User: What is the target, and where does the binder sit on it?

Advisor: The target is a SpoIIAA-like protein from Roseivirga pacifica, or possibly one domain of it. The site spans strand residues, neighbouring loops and parts of helices. All the structures and binding effects here are computed, and none is measured.

User: These are the starting sequences.

Target: MKTQKTIALVEGYVYANYHVEKDVLVVVAFGKRADYSIENHIVSIEAYQRVKKVCVELGLKKMLIVSEVLGRIFITELKAMKDHIMRIDPSVSKGIKVVLVDTNYGSYLDNLFVEQTVISKGVEFRVFHDEAKGREWIGL

Starting nanobody: QVQLVESGGGLVQAGGSLRLSCAASGSGFSTSPVGWYRQAPGKQRELVAAISSRGYTNYADSVKGRFTLSRDNAKNTVYLQMNSLKPEDTAVYYCNVQAPGEYWGQGTQVTVSS

Here is the predicted structure of the unmutated complex.
């Protein structure tokens, strides 16, 4: 039996499809970020919290996010994302090992900016550019 | 290095169809999302459609149901089928690849007359 669903992370801009591979929830993000929209990044972060709850409901402890979202994250947006991440209750996230793979090198560097913030919340989290390396790290 | 070449633009009457192609040379195309953008005179460039490396598609509301984006990774090519064209679709259309770095084509003009 296969669990697969497409949801909006940011309606009109960014979407995710998720399915299960082995013991991992695999989430593929796609679409395009709205240029310079702090609100849309906050909405997306909160949508990923809902996806983490799906991961828990399925009895899974591992999540692989493969991001193919077009567009860059500007520095002021990254700072706002960091501040928002620091405010999130990490209790759901602490039970889940998370890998983010960003296939666009610029976006990969953007997401590295927040990696340490996520880790400082006690979340097991890594960011990769290479999907094969990310899959290896998560046990796929 | 990735080089992108758009083709398939032209003049068409309202209600007509065009098929745009974006052909890529170089490595990395098959692992990259591809976006089609358009820019009308006096307007900002806007995303029209995007397709992930796995074929997941996303469309601007103004073109949903009329435009279909597909890709052929063996040919390093993306196709935008544009049906039921309207004068409001008149613009220069650009394709964009963002892996490993950001690349844009030169653009192809689409003109839809009433």
């Amino acid at each position: 039996m296969k669990t697969q669903k497409t949801i909006a992370l940011v309606e009109g801009y960014v979407y995710a499809n998720y399915h299960v591979e082995k013991d991992v929830l695999v989430v593929v993000a796609f679409g395009k970020r709205a240029d310079y929209s702090i609100e849309n990044h906050i909405v997306s972060i909160e949508a990923y919290q809902r996806v983490k709850k799906v991961c828990v409901e399925l009895g899974l402890k591992k999540m692989l996010i493969v991001s193919e979202v077009l567009g860059r994250i500007f520095i002021t947006e990254l700072k706002a994302m960091k501040d928002h991440i620091m405010r999130i209750d990490p209790s759901v996230s602490k039970g889940i090992k998370v890998v983010l793979v960003d296939t666009n090198y610029g976006s990969y560097l953007d997401n590295l900016f927040v990696e340490q913030t996520v880790i400082s919340k006690g979340v097991e989290f890594r960011v990769f550019h290479d999907e094969a390396k990310g899959r290896e790290w998560i046990g796929l | 290095q990735v080089q992108l070449v758009e083709s398939g633009g032209g003049l068409v009457q309202a209600g007509g169809s065009l098929r745009l192609s974006c052909a890529a040379s170089g490595s990395g195309f098959s692992t990259s999302p591809v976006g089609w953008y358009r820019q009308a005179p006096g307007k900002q460039r806007e995303l029209v459609a995007a397709i992930s490396s796995r074929g997941y598609t996303n469309y601007a509301d103004s073109v949903k149901g009329r435009f279909t984006l597909s890709r052929d990774n063996a040919k390093n090519t993306v196709y935008l089928q544009m049906n039921s064209l309207k004068p409001e679709d008149t613009a220069v259309y650009y394709c964009n690849v963002q892996a490993p770095g950001e690349y844009w084509g030169q653009g192809t003009q689409v003109t839809v007359s009433s």

How do they meet?

Advisor: Numbering runs sequentially along each chain, without an antibody scheme. The nanobody's CDR2 lies across target strand residues Y15, N17, V28 and F30 and reaches E68 and E131. CDR1 meets target E68 and L70, CDR3 meets L70, G71 and N104, and the framework rests against K32. Each variant is compared with the parent sequence, meaning the best design so far.

User: Binder N96, in CDR3, only grazes target L70. What does N96S do?

Advisor: It ranks worse than the parent sequence, and no reliable binding arrangement emerges. So faint a contact does not explain this, though asparagine may help support the loop.

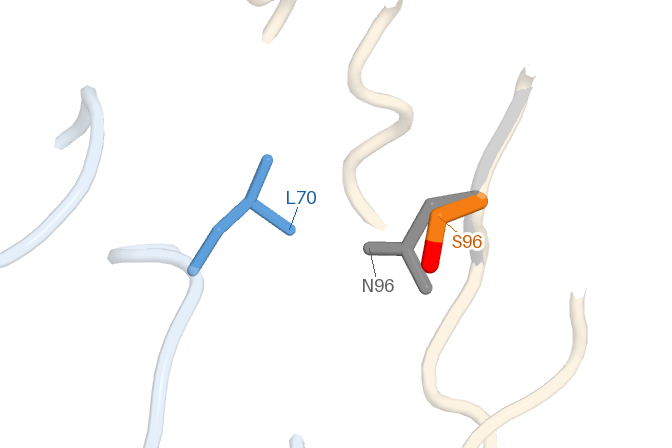
N96S overlaid on the parent's pose near target L70, with the old side chain gray, the new one orange and target residues blue. The close-ups each come from a single predicted structure, whose polar contacts are dashed; the text goes by what most predictions agree on, which may be fewer bonds.

User: Binder R54, in CDR2, touches target V28 and forms a salt bridge with E131, with R135 nearby. How does R54K fare?

Advisor: Computed binding goes up, and this variant becomes the parent sequence. Lysine keeps the V28 contact and the salt bridge, while the close approach to the positively charged R135 disappears, which probably eases repulsion. Elsewhere, binder A99 gains contact with target T103, and binder N58 loses F30.

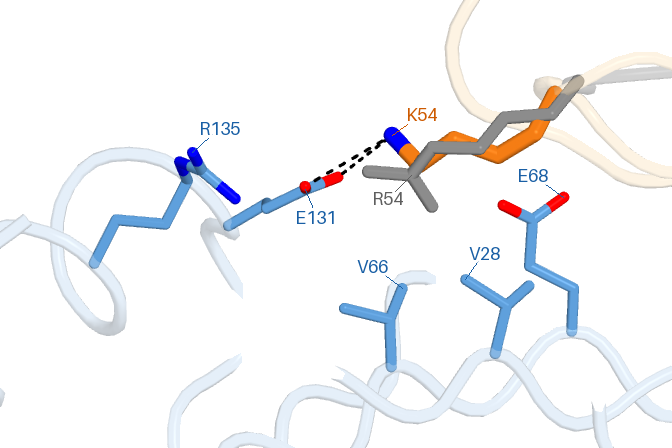
R54K with target V28, E131 and R135.

User: Binder Y56, also in CDR2, hydrogen-bonds to target N17 and lies against N17, V28 and F30. What about Y56V?

Advisor: It scores far below the parent sequence, with no dependable pose. Valine is short and has no hydroxyl, so it probably can neither cover this patch of strands nor bond to N17.

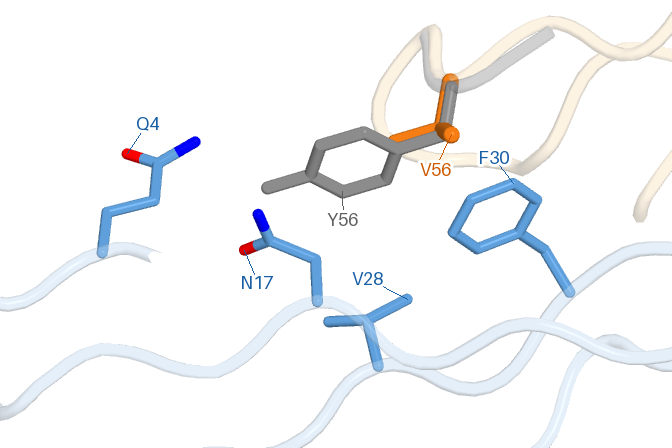
Y56V overlaid on the parent's pose, with target N17, V28 and F30.

User: In CDR3, binder A99 touches target T103. What happens with A99D?

Advisor: The substitution is predicted to be tolerated, ranking about the same, and is not carried forward. Aspartate still touches T103, and its charge finds no partner. Binder Y37 gains contact with target K32, while binder P100 loses a backbone hydrogen bond to Y105, changes that may offset each other.

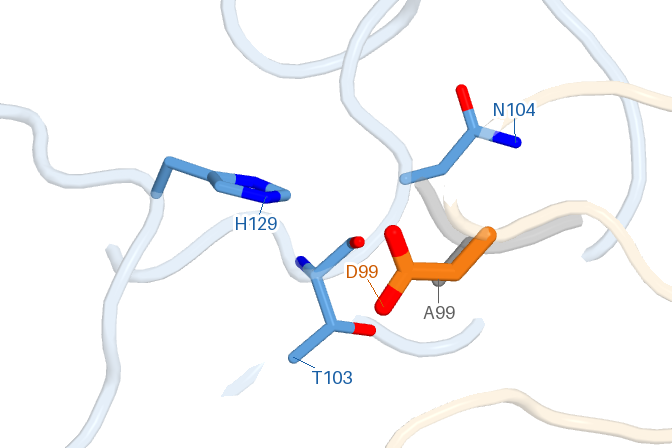
A99D with target T103, N104 and H129.

User: Binder P100, in CDR3, has that backbone-to-backbone hydrogen bond with target Y105. How does P100Y compare?

Advisor: It ranks better and joins R54K in the parent sequence. The new tyrosine lies against Y105, and the backbone bond to that residue now comes from binder A99. Binder Y37 and N58 gain contact with target K32 and F30 respectively, while A99 leaves T103 and binder Q98 loses its backbone bond to N104. Contact between the aromatic residues plausibly helps, as may freeing the loop from proline's constraint.

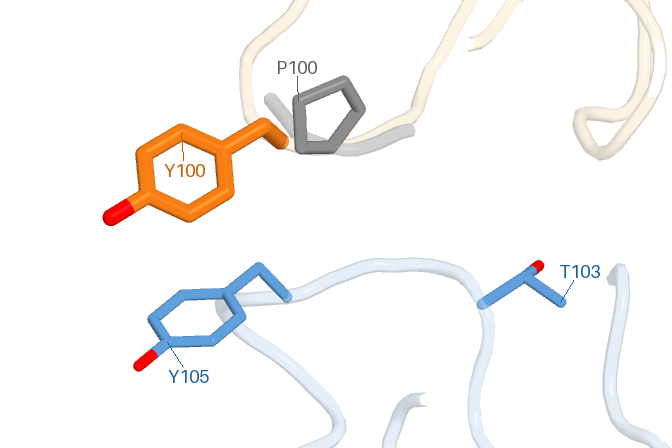
P100Y with target T103 and Y105.

User: Binder S52, in CDR2, rests against target E68. What is the effect of S52G?

Advisor: Computed binding goes down sharply, and the nanobody has no convincing placement. Glycine removes the side chain that meets E68 and makes the backbone more flexible, either of which could unsettle CDR2.

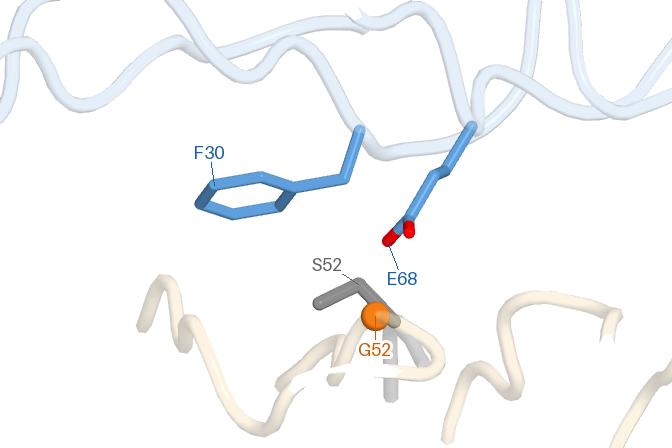
S52G with target F30 and E68.

User: Its neighbour, binder S53, hydrogen-bonds to target E68 through both backbone and side chain. What does S53Y do?

Advisor: This is predicted to be very damaging. The backbone bond survives but the side-chain bond is lost, and new contacts from binder N58 to the target Y13 backbone and from binder Q98 to N104 do not compensate. Serine's hydroxyl seems to sit at the right distance for the carboxylate, whereas tyrosine carries its own much farther out.

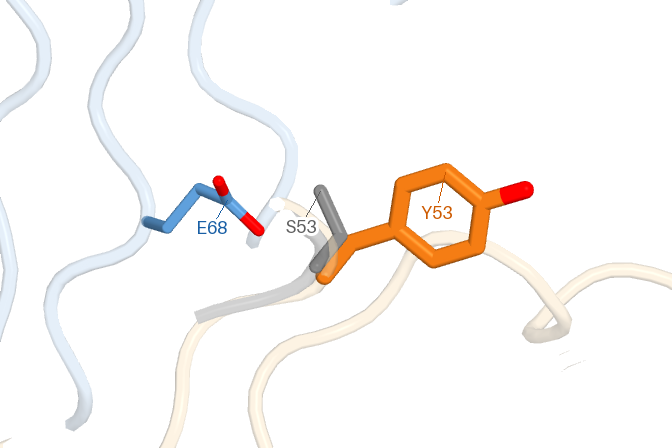
S53Y with target E68.

User: Binder N58, in CDR2, contacts target Y15 and F30. And N58Q?

Advisor: The ranking is essentially unchanged, so the parent sequence stays. Glutamine keeps Y15 and reaches the backbone of target G12 with a hydrogen bond, but it loses F30, and binder Y37 loses K32. The longer amide appears to trade contacts without a net gain.

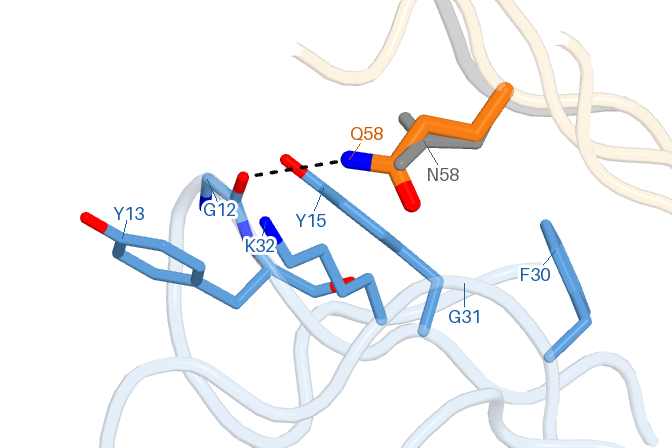
N58Q with target G12, Y15 and F30.

User: Back at binder S52, which lies against target E68, how does S52H fare?

Advisor: It ranks far worse, and the prediction settles on no trustworthy pose. A histidine ring is probably too bulky here. Taken with the glycine result, this suggests a tight space that suits a small side chain like serine's.

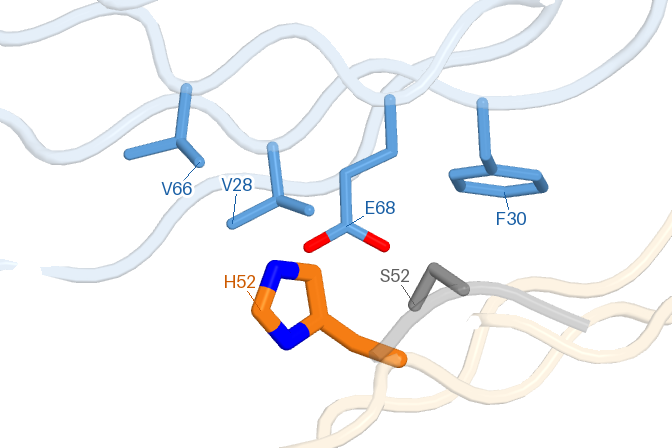
S52H with target V28, F30, V66 and E68.

User: What about Y56N, replacing the binder tyrosine that bonds to target N17 and covers N17, V28 and F30?

Advisor: The variant scores below the parent sequence. Asparagine still hydrogen-bonds to N17 and touches F30, but it no longer lies against N17 or V28. The hydrogen bond apparently cannot make up for the surface that the ring covers.

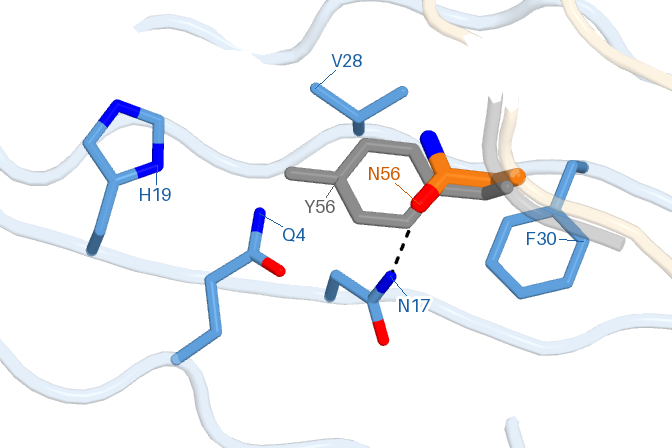
Y56N with target N17, V28 and F30.

User: Binder P33, in CDR1, nestles against target E68 and L70. What happens with P33V?

Advisor: A large loss of binding is predicted, with no well-defined pose. Valine is similar in size and also nonpolar, so proline's particular shape or its hold on the backbone may be what matters.

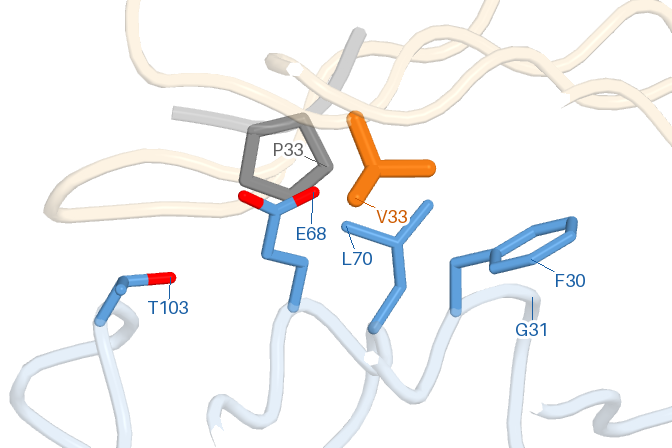
P33V with target F30, E68 and L70.

User: Binder N58 still touches target Y15 and F30. How does N58V compare?

Advisor: It is predicted to be advantageous, and the parent sequence becomes R54K+N58V+P100Y. Valine keeps Y15 and touches target G31 in place of F30. A compact nonpolar side chain probably suits the surface beside the Y15 ring better than either amide, with no polar group to strip of water.

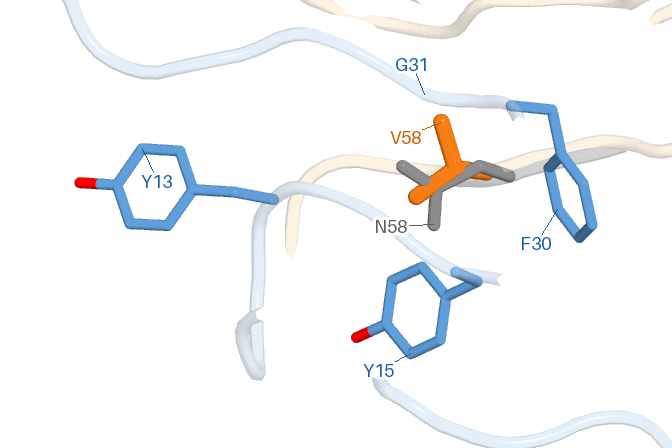
N58V with target Y15, F30 and G31.

User: In this parent sequence, binder S53 still bonds to target E68 through backbone and side chain. What does S53Y do here?

Advisor: Again it scores far below its parent. Only the backbone bond to E68 remains. Seeing the same loss in both backgrounds supports the inference that serine's side-chain bond matters, although tyrosine's bulk may also contribute.

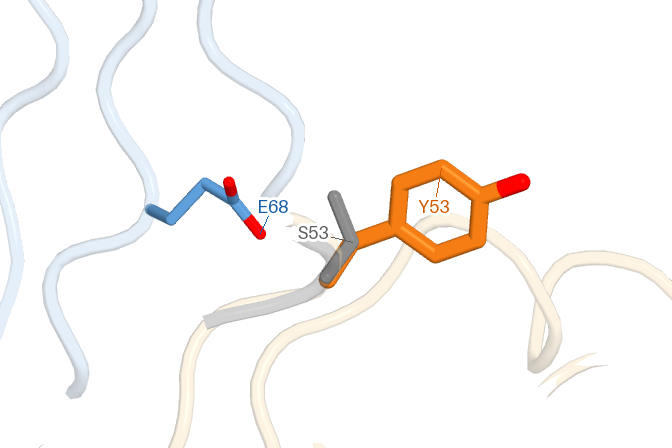
S53Y with target E68.

User: What about P33Y, at the binder proline that meets target E68 and L70?

Advisor: Computed binding goes down steeply, and the nanobody shifts position. Tyrosine keeps L70 and touches F30 and G31, but loses E68. Binder A50 and S52 now meet target F30, and binder Y56 bonds to H19. Meanwhile S52 leaves E68, and framework residues Y37 and L47 leave K32. The large ring seems to push the binder out of register, and as with valine, proline's shape is lost.

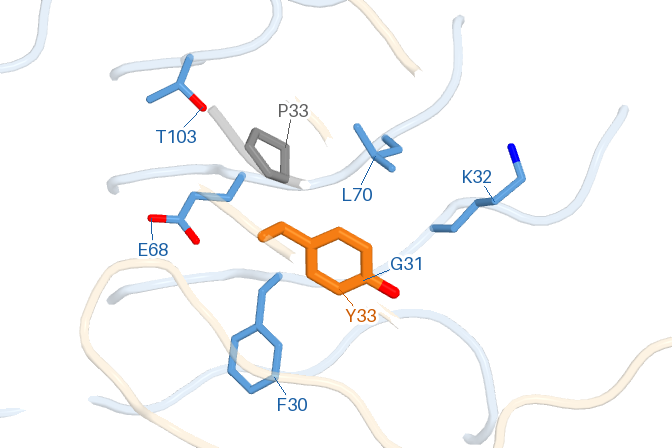
P33Y with target F30, G31, E68 and L70.

User: Binder Y56 has its hydrogen bond to target N17 and its contacts with N17, V28 and F30. How does Y56L fare?

Advisor: It ranks worse. Leucine touches the same residues but cannot form the hydrogen bond. Asparagine retains the bond and leucine the coverage, yet both fall short, so tyrosine probably succeeds by supplying both. Valine, likely poor at each, fares worst.

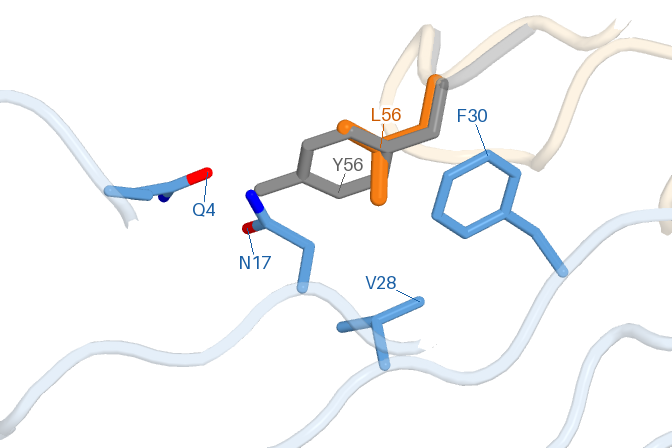
Y56L with target N17, V28 and F30.

User: Binder Q98, in CDR3, touches target L70 and hydrogen-bonds to N104 and the backbone of G71. What is the effect of Q98L?

Advisor: The substitution is predicted to be severely damaging and yields no credible pose. Leucine could in principle lie against L70, but it lacks the amide whose hydrogen bonds probably anchor CDR3 to these target loops.

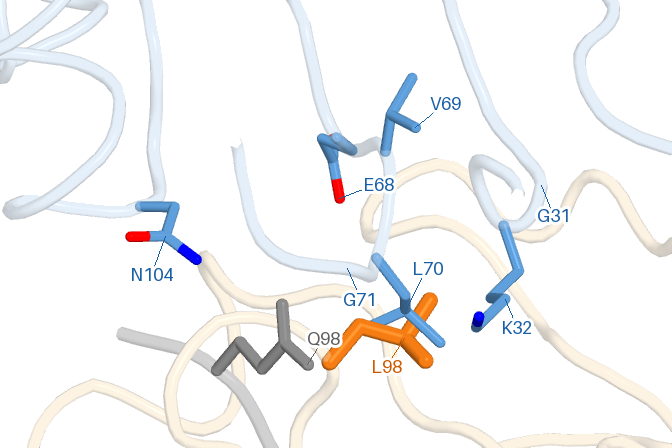
Q98L overlaid on the parent's pose, with target L70, G71 and N104.

User: Which design is best overall?

Advisor: R54K+N58V+P100Y, which ranks far better than the starting nanobody, although its predicted interface is only moderately confident. In this design, binder Y100 touches target H129 as well as Y105.

Final sequence: QVQLVESGGGLVQAGGSLRLSCAASGSGFSTSPVGWYRQAPGKQRELVAAISSKGYTVYADSVKGRFTLSRDNAKNTVYLQMNSLKPEDTAVYYCNVQAYGEYWGQGTQVTVSS

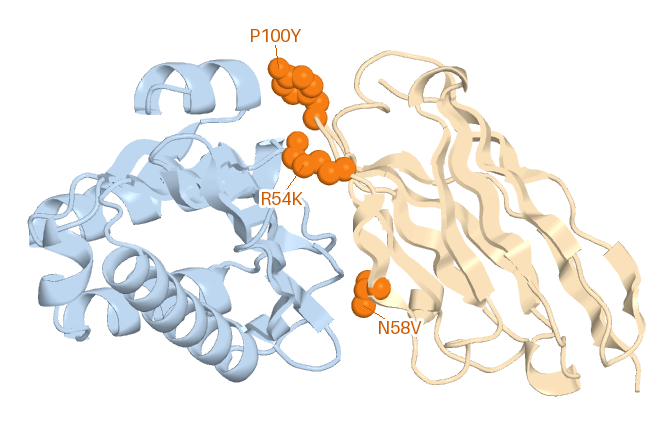
The whole final complex, with the target pale blue, the binder pale orange and the side chains that differ from the start as orange spheres.

User: What does this target want from a binder?

Advisor: The predictions favor a close fit around target E68, with proline at binder position 33, a small serine at 52 and a hydrogen-bonding serine at 53. On the target's strands, they favor tyrosine at binder 56 to cover V28 and F30 while bonding to N17, and a compact nonpolar valine at 58 beside Y15. Lysine at binder 54 pairs with target E131 without approaching R135 closely.

In CDR3, they favor glutamine at 98 for its bonds to target G71 and N104, tyrosine at 100 against Y105, and asparagine over serine at 96. Binder position 99 accepts alanine or aspartate in the background tested, and framework Y37 and L47 meet target K32 but are untested.

The predictions argue against bulky rings at binder positions 33, 52 and 53, valine at 33, glycine at 52, smaller side chains at 56, and replacing the amide at 98 with a purely nonpolar group.